User: The target is a transcription factor zinc-finger domain-containing protein from Gammaproteobacteria.

Target sequence: MKCPKCKSPDLHPTKMDQGLSAMGCNECEGVFVSLLYYRDWAERFGIAAGTENMPAEEVQVEAAENTHAAMGCPKCSRIMTKYRISSGHDNRLDLCTNCDEAWLDKGEWSLLKSLNLGSKMPAVFTEQWQRQVRKQVTEETRRQRFVDVLGEETVKEADSIRQWLSDSPQRIQILQYLNYE

Starting minibinder: DRDREFRRQLAEIVTGENARRIGALVADYERTLREHAGYPPEERREIRRDAQEFVIERARAIARAASQ

Modelled complex:
Amino acid sequence: MKCPKCKSPDLHPTKMDQGLSAMGCNECEGVFVSLLYYRDWAERFGIAAGTENMPAEEVQVEAAENTHAAMGCPKCSRIMTKYRISSGHDNRLDLCTNCDEAWLDKGEWSLLKSLNLGSKMPAVFTEQWQRQVRKQVTEETRRQRFVDVLGEETVKEADSIRQWLSDSPQRIQILQYLNYE
Amino acid sequence: DRDREFRRQLAEIVTGENARRIGALVADYERTLREHAGYPPEERREIRRDAQEFVIERARAIARAASQ
């Protein structure tokens, strides 16, 4: 199997946290992980780890790489599908939907752990997760447009006013008063 | 515009000898676009651009191998 990013180097057997088997590239430090092996690994640690209790305290996300180029699956050569990890980061995992194996760029495993997704990586590949990420990105983009026009401080003040109004049982009457003239 | 150039480049690469392999590659490209159909328009454009570049690169490699 060849590295899908570097093209020429062979992938080599490696171990991720707590013995999760993967295939790694020594040149770019990306990893190719079977979701079957991932599920088996997660099951062995399910009771002990609680899956949500993976520590994020030492996670450093300083060097997570983000590959935009399309990549072919190391096993079957088909174009892999990109799945965005979160709304706060532009990083995407690559999944071969034919082989059910994922490619993670250098640092993306650490990014998953910092987002408490180390025990939930397959959730990233669900339609539900992707809809939620897209909704959050859209909302942040809209907010940023107002920040660009009004400035961050003004938008923060408006957000606080919106929250205050949403908590008021007289919200409609207050809005009518504010809109008067 | 970009799609027209993509089709033009493929037409220059395709021969009777490699048509089957490049056809499979194009089918894979079309599947990729369908899998991202639910994405926002800007992201779909980027994904299409990147996939087209991948396809052209792979198609040229197929053509070179056939000529050897």
């Amino acid at each position: 199997m060849k590295c899908p990013k570097c093209k020429s180097p062979d992938l080599h057997p490696t171990k991720m946290d707590q013995g999760l088997s993967a295939m790694g590239c020594n040149e770019c430090e990306g990893v190719f992980v079977s979701l079957l092996y991932y599920r088996d690994w997660a099951e062995r640690f399910g009771i002990a780890a609680g899956t949500e209790n993976m520590p994020a305290e030492e996670v450093q996300v300083e060097a997570a790489e983000n590959t935009h180029a399309a990549m072919g699956c190391p096993k079957c050569s088909r174009i892999m599908t990109k799945y965005r990890i979160s709304s706060g980061h532009d990083n995407r995992l690559d999944l071969c939907t034919n082989c059910d194996e994922a490619w993670l760029d250098k640092g993306e495993w650490s990014l998953l752990k910092s987002l408490n997704l180390g025990s939930k990586m397959p959730a990233v590949f669900t339609e539900q997760w992707q809809r939620q990420v897209r909704k959050q990105v859209t909302e942040e983009t809209r907010r940023q447009r107002f920040v660009d026009v009004l400035g961050e401080e003004t938008v923060k003040e408006a957000d606080s006013i919106r929250q205050w109004l949403s908590d008021s049982p007289q919200r409609i009457q207050i809005l009518q008063y504010l809109n008067y003239e | 515009d970009r799609d027209r150039e993509f089709r033009r480049q493929l037409a220059e690469i395709v021969t009777g000898e490699n048509a089957r392999r490049i056809g499979a590659l194009v089918a894979d490209y079309e599947r990729t676009l369908r899998e991202h159909a639910g994405y926002p328009p800007e992201e779909r454009r980027e994904i299409r651009r990147d996939a087209q570049e991948f396809v052209i690169e792979r198609a040229r490699a197929i053509a070179r191998a056939a000529s050897q």

All structures here are computed rather than measured, as is every verdict on whether binding rises, falls or holds steady.

The first mutant is D28G, in the binder's second helix. D28 lies against the target's R78 and I79, forming a salt bridge with R78 and a hydrogen bond to the I79 backbone. What happens?

Reply: It underperforms the starting design by a wide margin in silico. No reliable bound arrangement emerges, so there are no new contacts to describe. Glycine gives up the carboxylate and tends to loosen helices, and either could matter. The starting design remains the incumbent, the best so far.

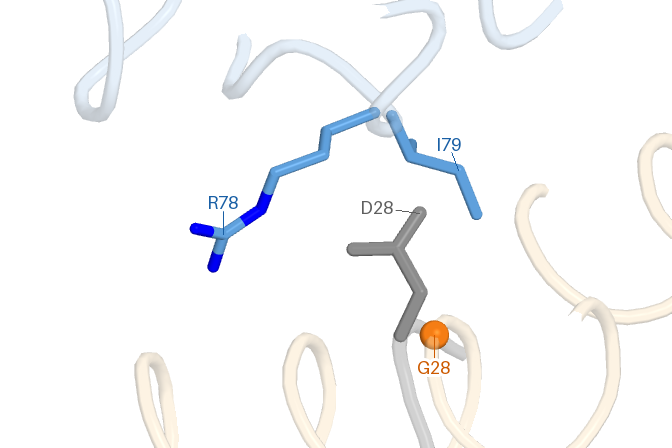
D28G beside target R78 and I79, with the old side chain in gray, the new in orange and target residues in blue. The close-ups each come from a single predicted structure, whose polar contacts are dashed; some don't hold up in repeat predictions, and the text doesn't count them.

User: What about D28I, at the same spot beside target R78 and I79?

Reply: This is predicted to destabilize the complex severely, and the binder's placement is uncertain. Isoleucine offers a greasy surface but no charge or side-chain hydrogen bond, which suggests that aspartate's polar interactions matter.

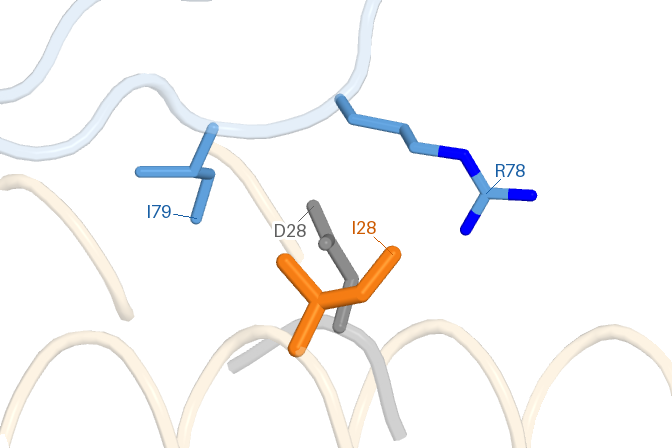
D28I with target R78 and I79.

User: Next come R31K and F54M together. Binder R31 rests against target R78, despite their like charges, and hydrogen-bonds to the I79 backbone. F54, in the third helix, covers target A70, M71, G72 and I79.

Reply: The pair badly underperforms in silico, with no dependable model of the complex. Lysine has fewer hydrogen-bond donors than arginine, and methionine lacks phenylalanine's flat, rigid face. Either substitution could be responsible.

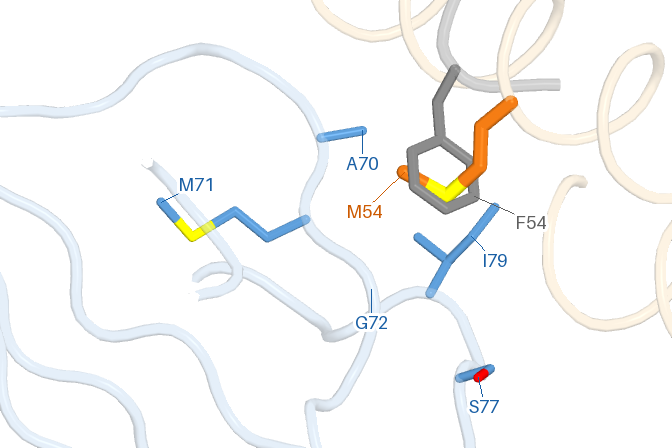
F54M with target A70, M71, G72, S77 and I79.

User: How does D50A fare? D50, in the binder's third helix, only grazes target H68 and A70.

Reply: Predicted binding is about the same, so the incumbent stays. The alanine settles against target A69. The aspartate apparently contributes little that a methyl group cannot make up for.

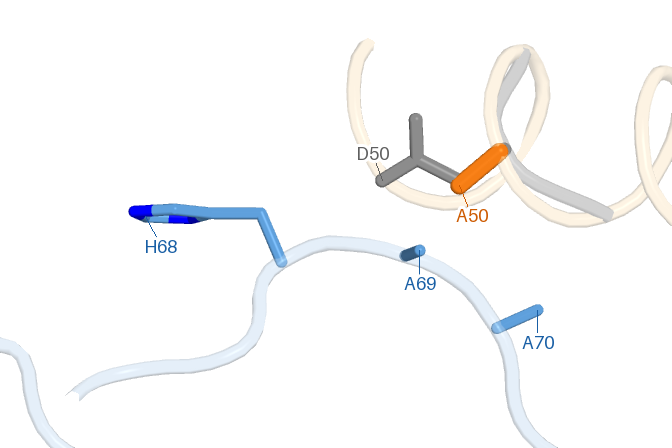
D50A with target H68, A69 and A70.

User: And E43Q? In the same helix, E43 forms salt bridges with target R84 and R92.

Reply: The prediction is a sharply destabilized complex, with no trustworthy placement. Glutamine keeps nearly the same shape but is neutral, so negative charge is probably what these arginines require.

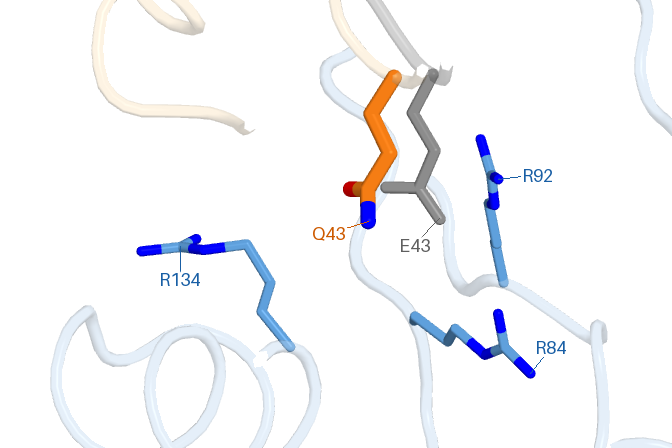
E43Q with target R84, R92 and R134.

User: D28W puts a large ring where the aspartate meets target R78 and I79. What is the verdict?

Reply: It underperforms heavily in silico, and its binding mode is unresolved. Tryptophan may crowd the site, but the missing carboxylate is the explanation it shares with glycine and isoleucine.

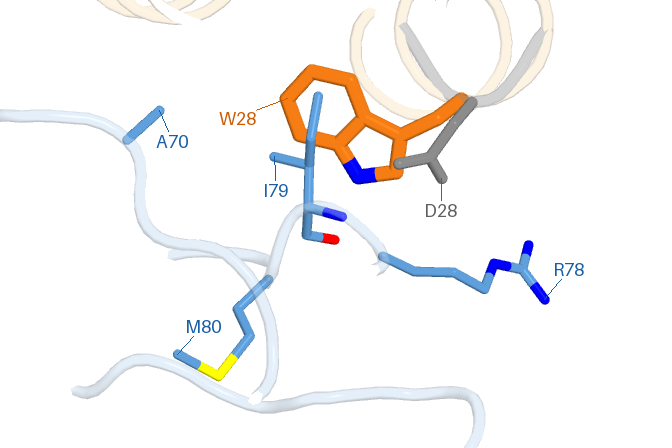
D28W laid onto the earlier design's pose, with target A70, R78, I79 and M80.

User: What does D50P do to that light contact with target H68 and A70?

Reply: It leaves predicted stability essentially unchanged and is not kept. Proline touches target A69, and binder R58 gains a hydrogen bond to the target's S77 backbone. Proline usually strains a helix, and the contacts do not explain why it is tolerated here.

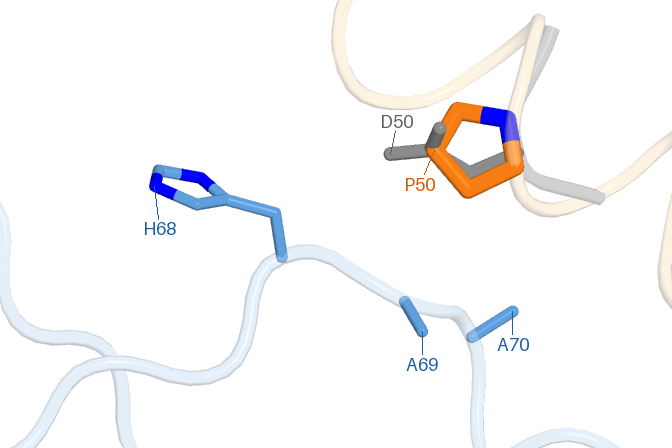
D50P with target H68, A69 and A70.

User: Next door is A51L. The alanine just brushes target A70.

Reply: This mutant outperforms the incumbent in silico and replaces it. Leucine reaches target I79, and binder R58 hydrogen-bonds to the target's S77 backbone. That bond also appears with D50P, without a net gain, so the added hydrophobic contact is the likelier cause.

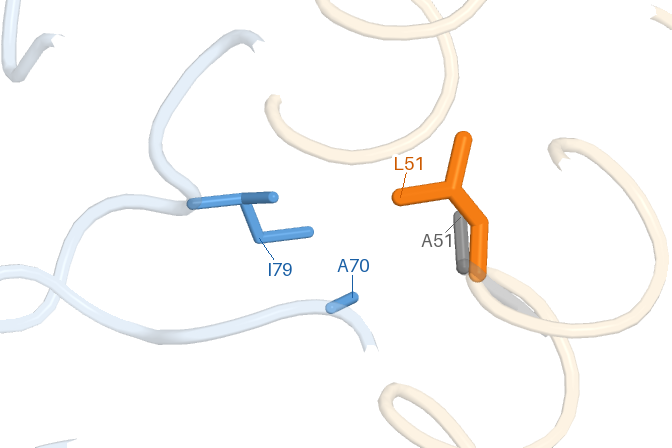
A51L with target A70 and I79.

User: With L51 in place, what about D28Y plus P40K? In this incumbent, D28 touches target R78 and I79 and bonds to the I79 backbone. P40, in a binder loop, leans on target R134.

Reply: Together they are predicted to destabilize the complex greatly, leaving no convincing bound structure. Losing D28 could suffice, given the earlier mutants. Lysine also brings positive charge near R134, but its share is unknown.

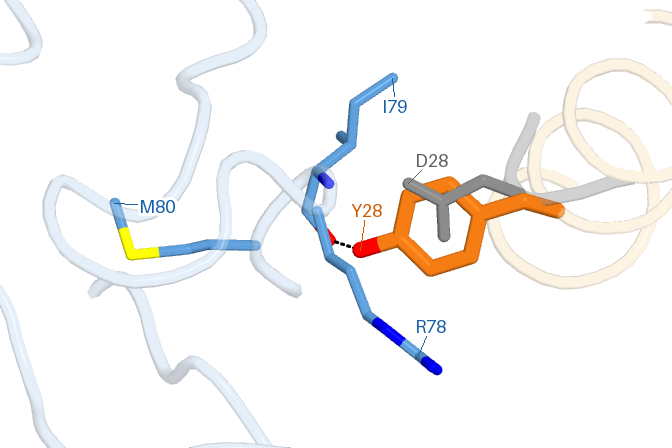
D28Y with target R78, I79 and M80.

User: F54A trims away the ring that covers target A70, M71, G72 and I79. How does that go?

Reply: In silico it underperforms by far, and the binder finds no clear position. With this substitution made alone, the ring looks like a main anchor, covering a patch that a methyl group cannot span.

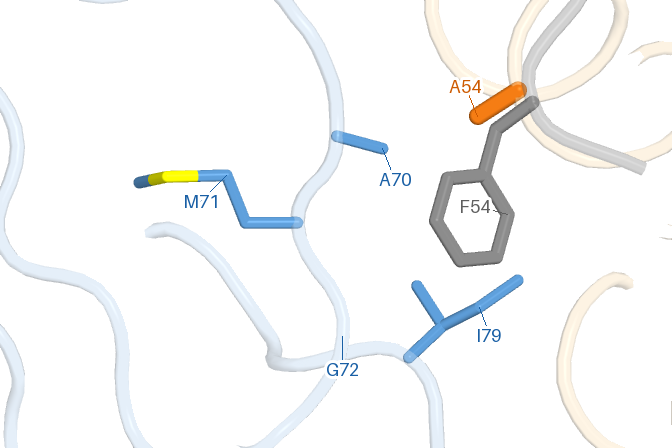
F54A with target A70, M71, G72 and I79.

User: Now T32V with R58N. T32, in the binder's second helix, touches target I79, while R58, in the third, bonds to the target's S77 backbone.

Reply: This pair underperforms in silico, though less drastically. Valine still meets I79, but the shorter asparagine makes no lasting target contact. Binder Y39 also loses its hydrogen bond to the target's K82 backbone and comes to rest on R134. The lost bonds may explain the decline, but neither substitution is isolated.

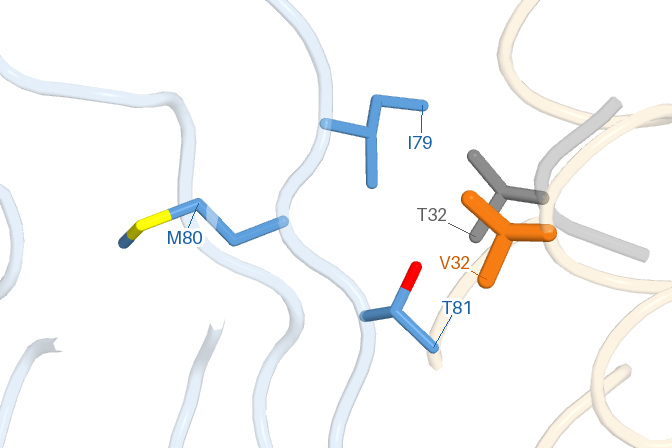
T32V with target I79, M80 and T81.

User: What about Q9R with D50E? Q9, in the binder's first helix, has no persistent target contact, and D50 skims target H68 and A70.

Reply: The combination is predicted to stabilize the complex and becomes the incumbent. R9 makes no lasting contact either, while E50 lies against target H68 and A69. Binder E46 gains a hydrogen bond to H68 and a salt bridge with target R92. Glutamate's longer reach may help seat this helix, though an indirect effect of R9 cannot be excluded.

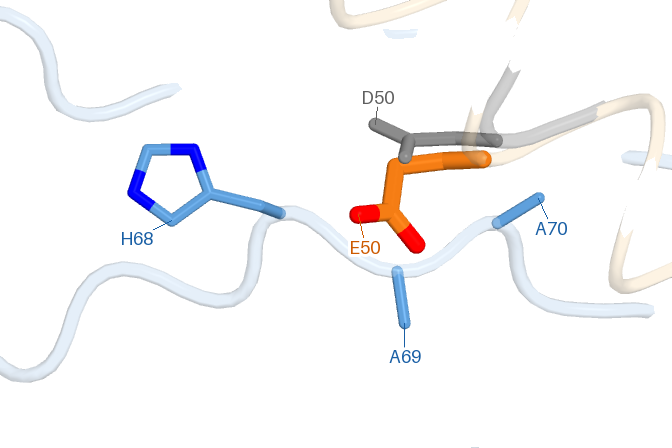
D50E with target H68, A69 and A70.

User: Then E43K with E50W. E43 pairs with target R84 and R92, and E50 sits against target H68 and A69.

Reply: A large destabilization is predicted, with no credible docking arrangement. Lysine would face the arginines with like charge, and merely neutralizing E43 is already costly. Tryptophan's own effect cannot be separated.

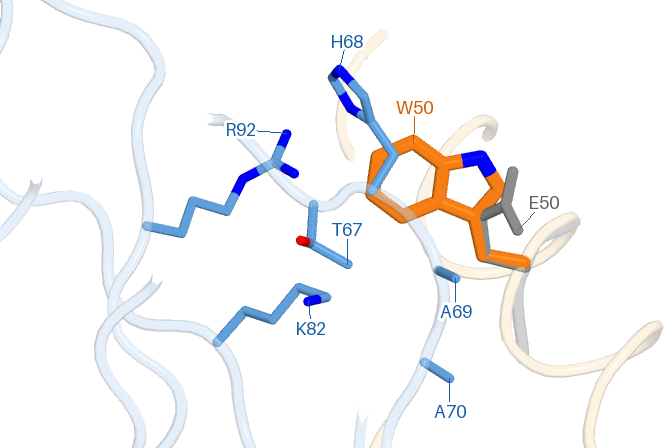
E50W laid onto the earlier design's pose, with target T67, H68, A69, A70, K82 and R92.

User: How about E35S? E35, in the binder's second helix, hydrogen-bonds to target T81.

Reply: It runs about level with the incumbent in silico and is not adopted. Serine touches T81 without the hydrogen bond, so that bond seems dispensable.

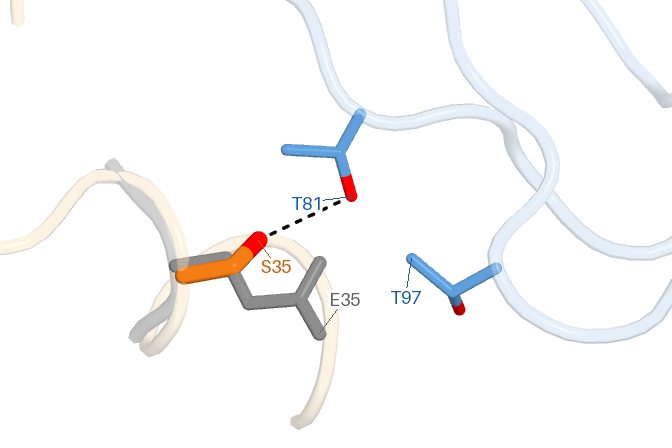
E35S with target T81 and T97.

User: And T32A, where the threonine touches target I79?

Reply: It outperforms the incumbent in silico and is kept. Alanine retains the I79 contact, and binder Y39 now lies against target R92. Alanine favors helices and is smaller than the branched threonine and valine, so it may let this helix sit more comfortably.

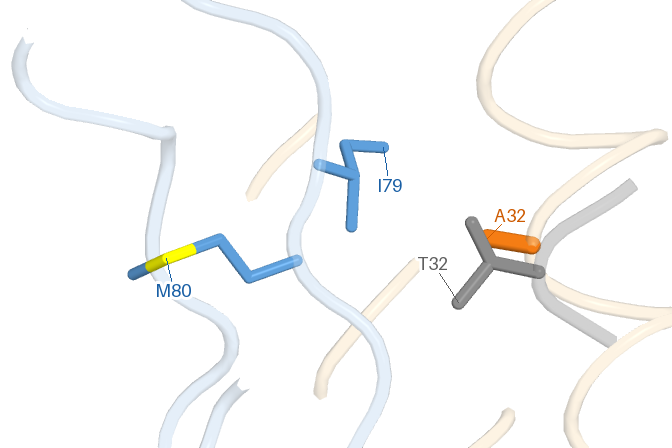
T32A with target I79 and M80.

User: Which design comes out best overall, and what does this target want?

Reply: The best carries Q9R, T32A, D50E and A51L, and far outperforms the start in silico.

Final sequence: DRDREFRRRLAEIVTGENARRIGALVADYERALREHAGYPPEERREIRRELQEFVIERARAIARAASQ

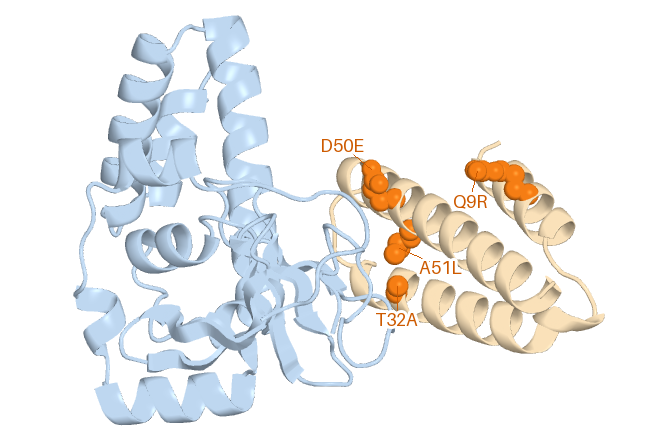
The whole final complex, with the target in pale blue, the binder in pale orange and side chains that differ from the start as orange spheres.

The predictions favor acidic side chains facing the target's arginines: binder D28 beside R78 and the I79 backbone, and E43 against R84 and R92, with E46 also reaching R92. They favor hydrophobic cover around target I79, from the F54 ring, which extends over A70 to G72, a leucine at 51 and a small alanine at 32.

Binder R31 and R58 bond to the target's backbone, as do H36 and Y39, though none is tested alone. Positions 35 and 50 are more forgiving, with glutamate at 50 favored in combination with R9. The substitutions to avoid, by these predictions, are those that remove the carboxylate at 28 or 43 or strip the ring from 54.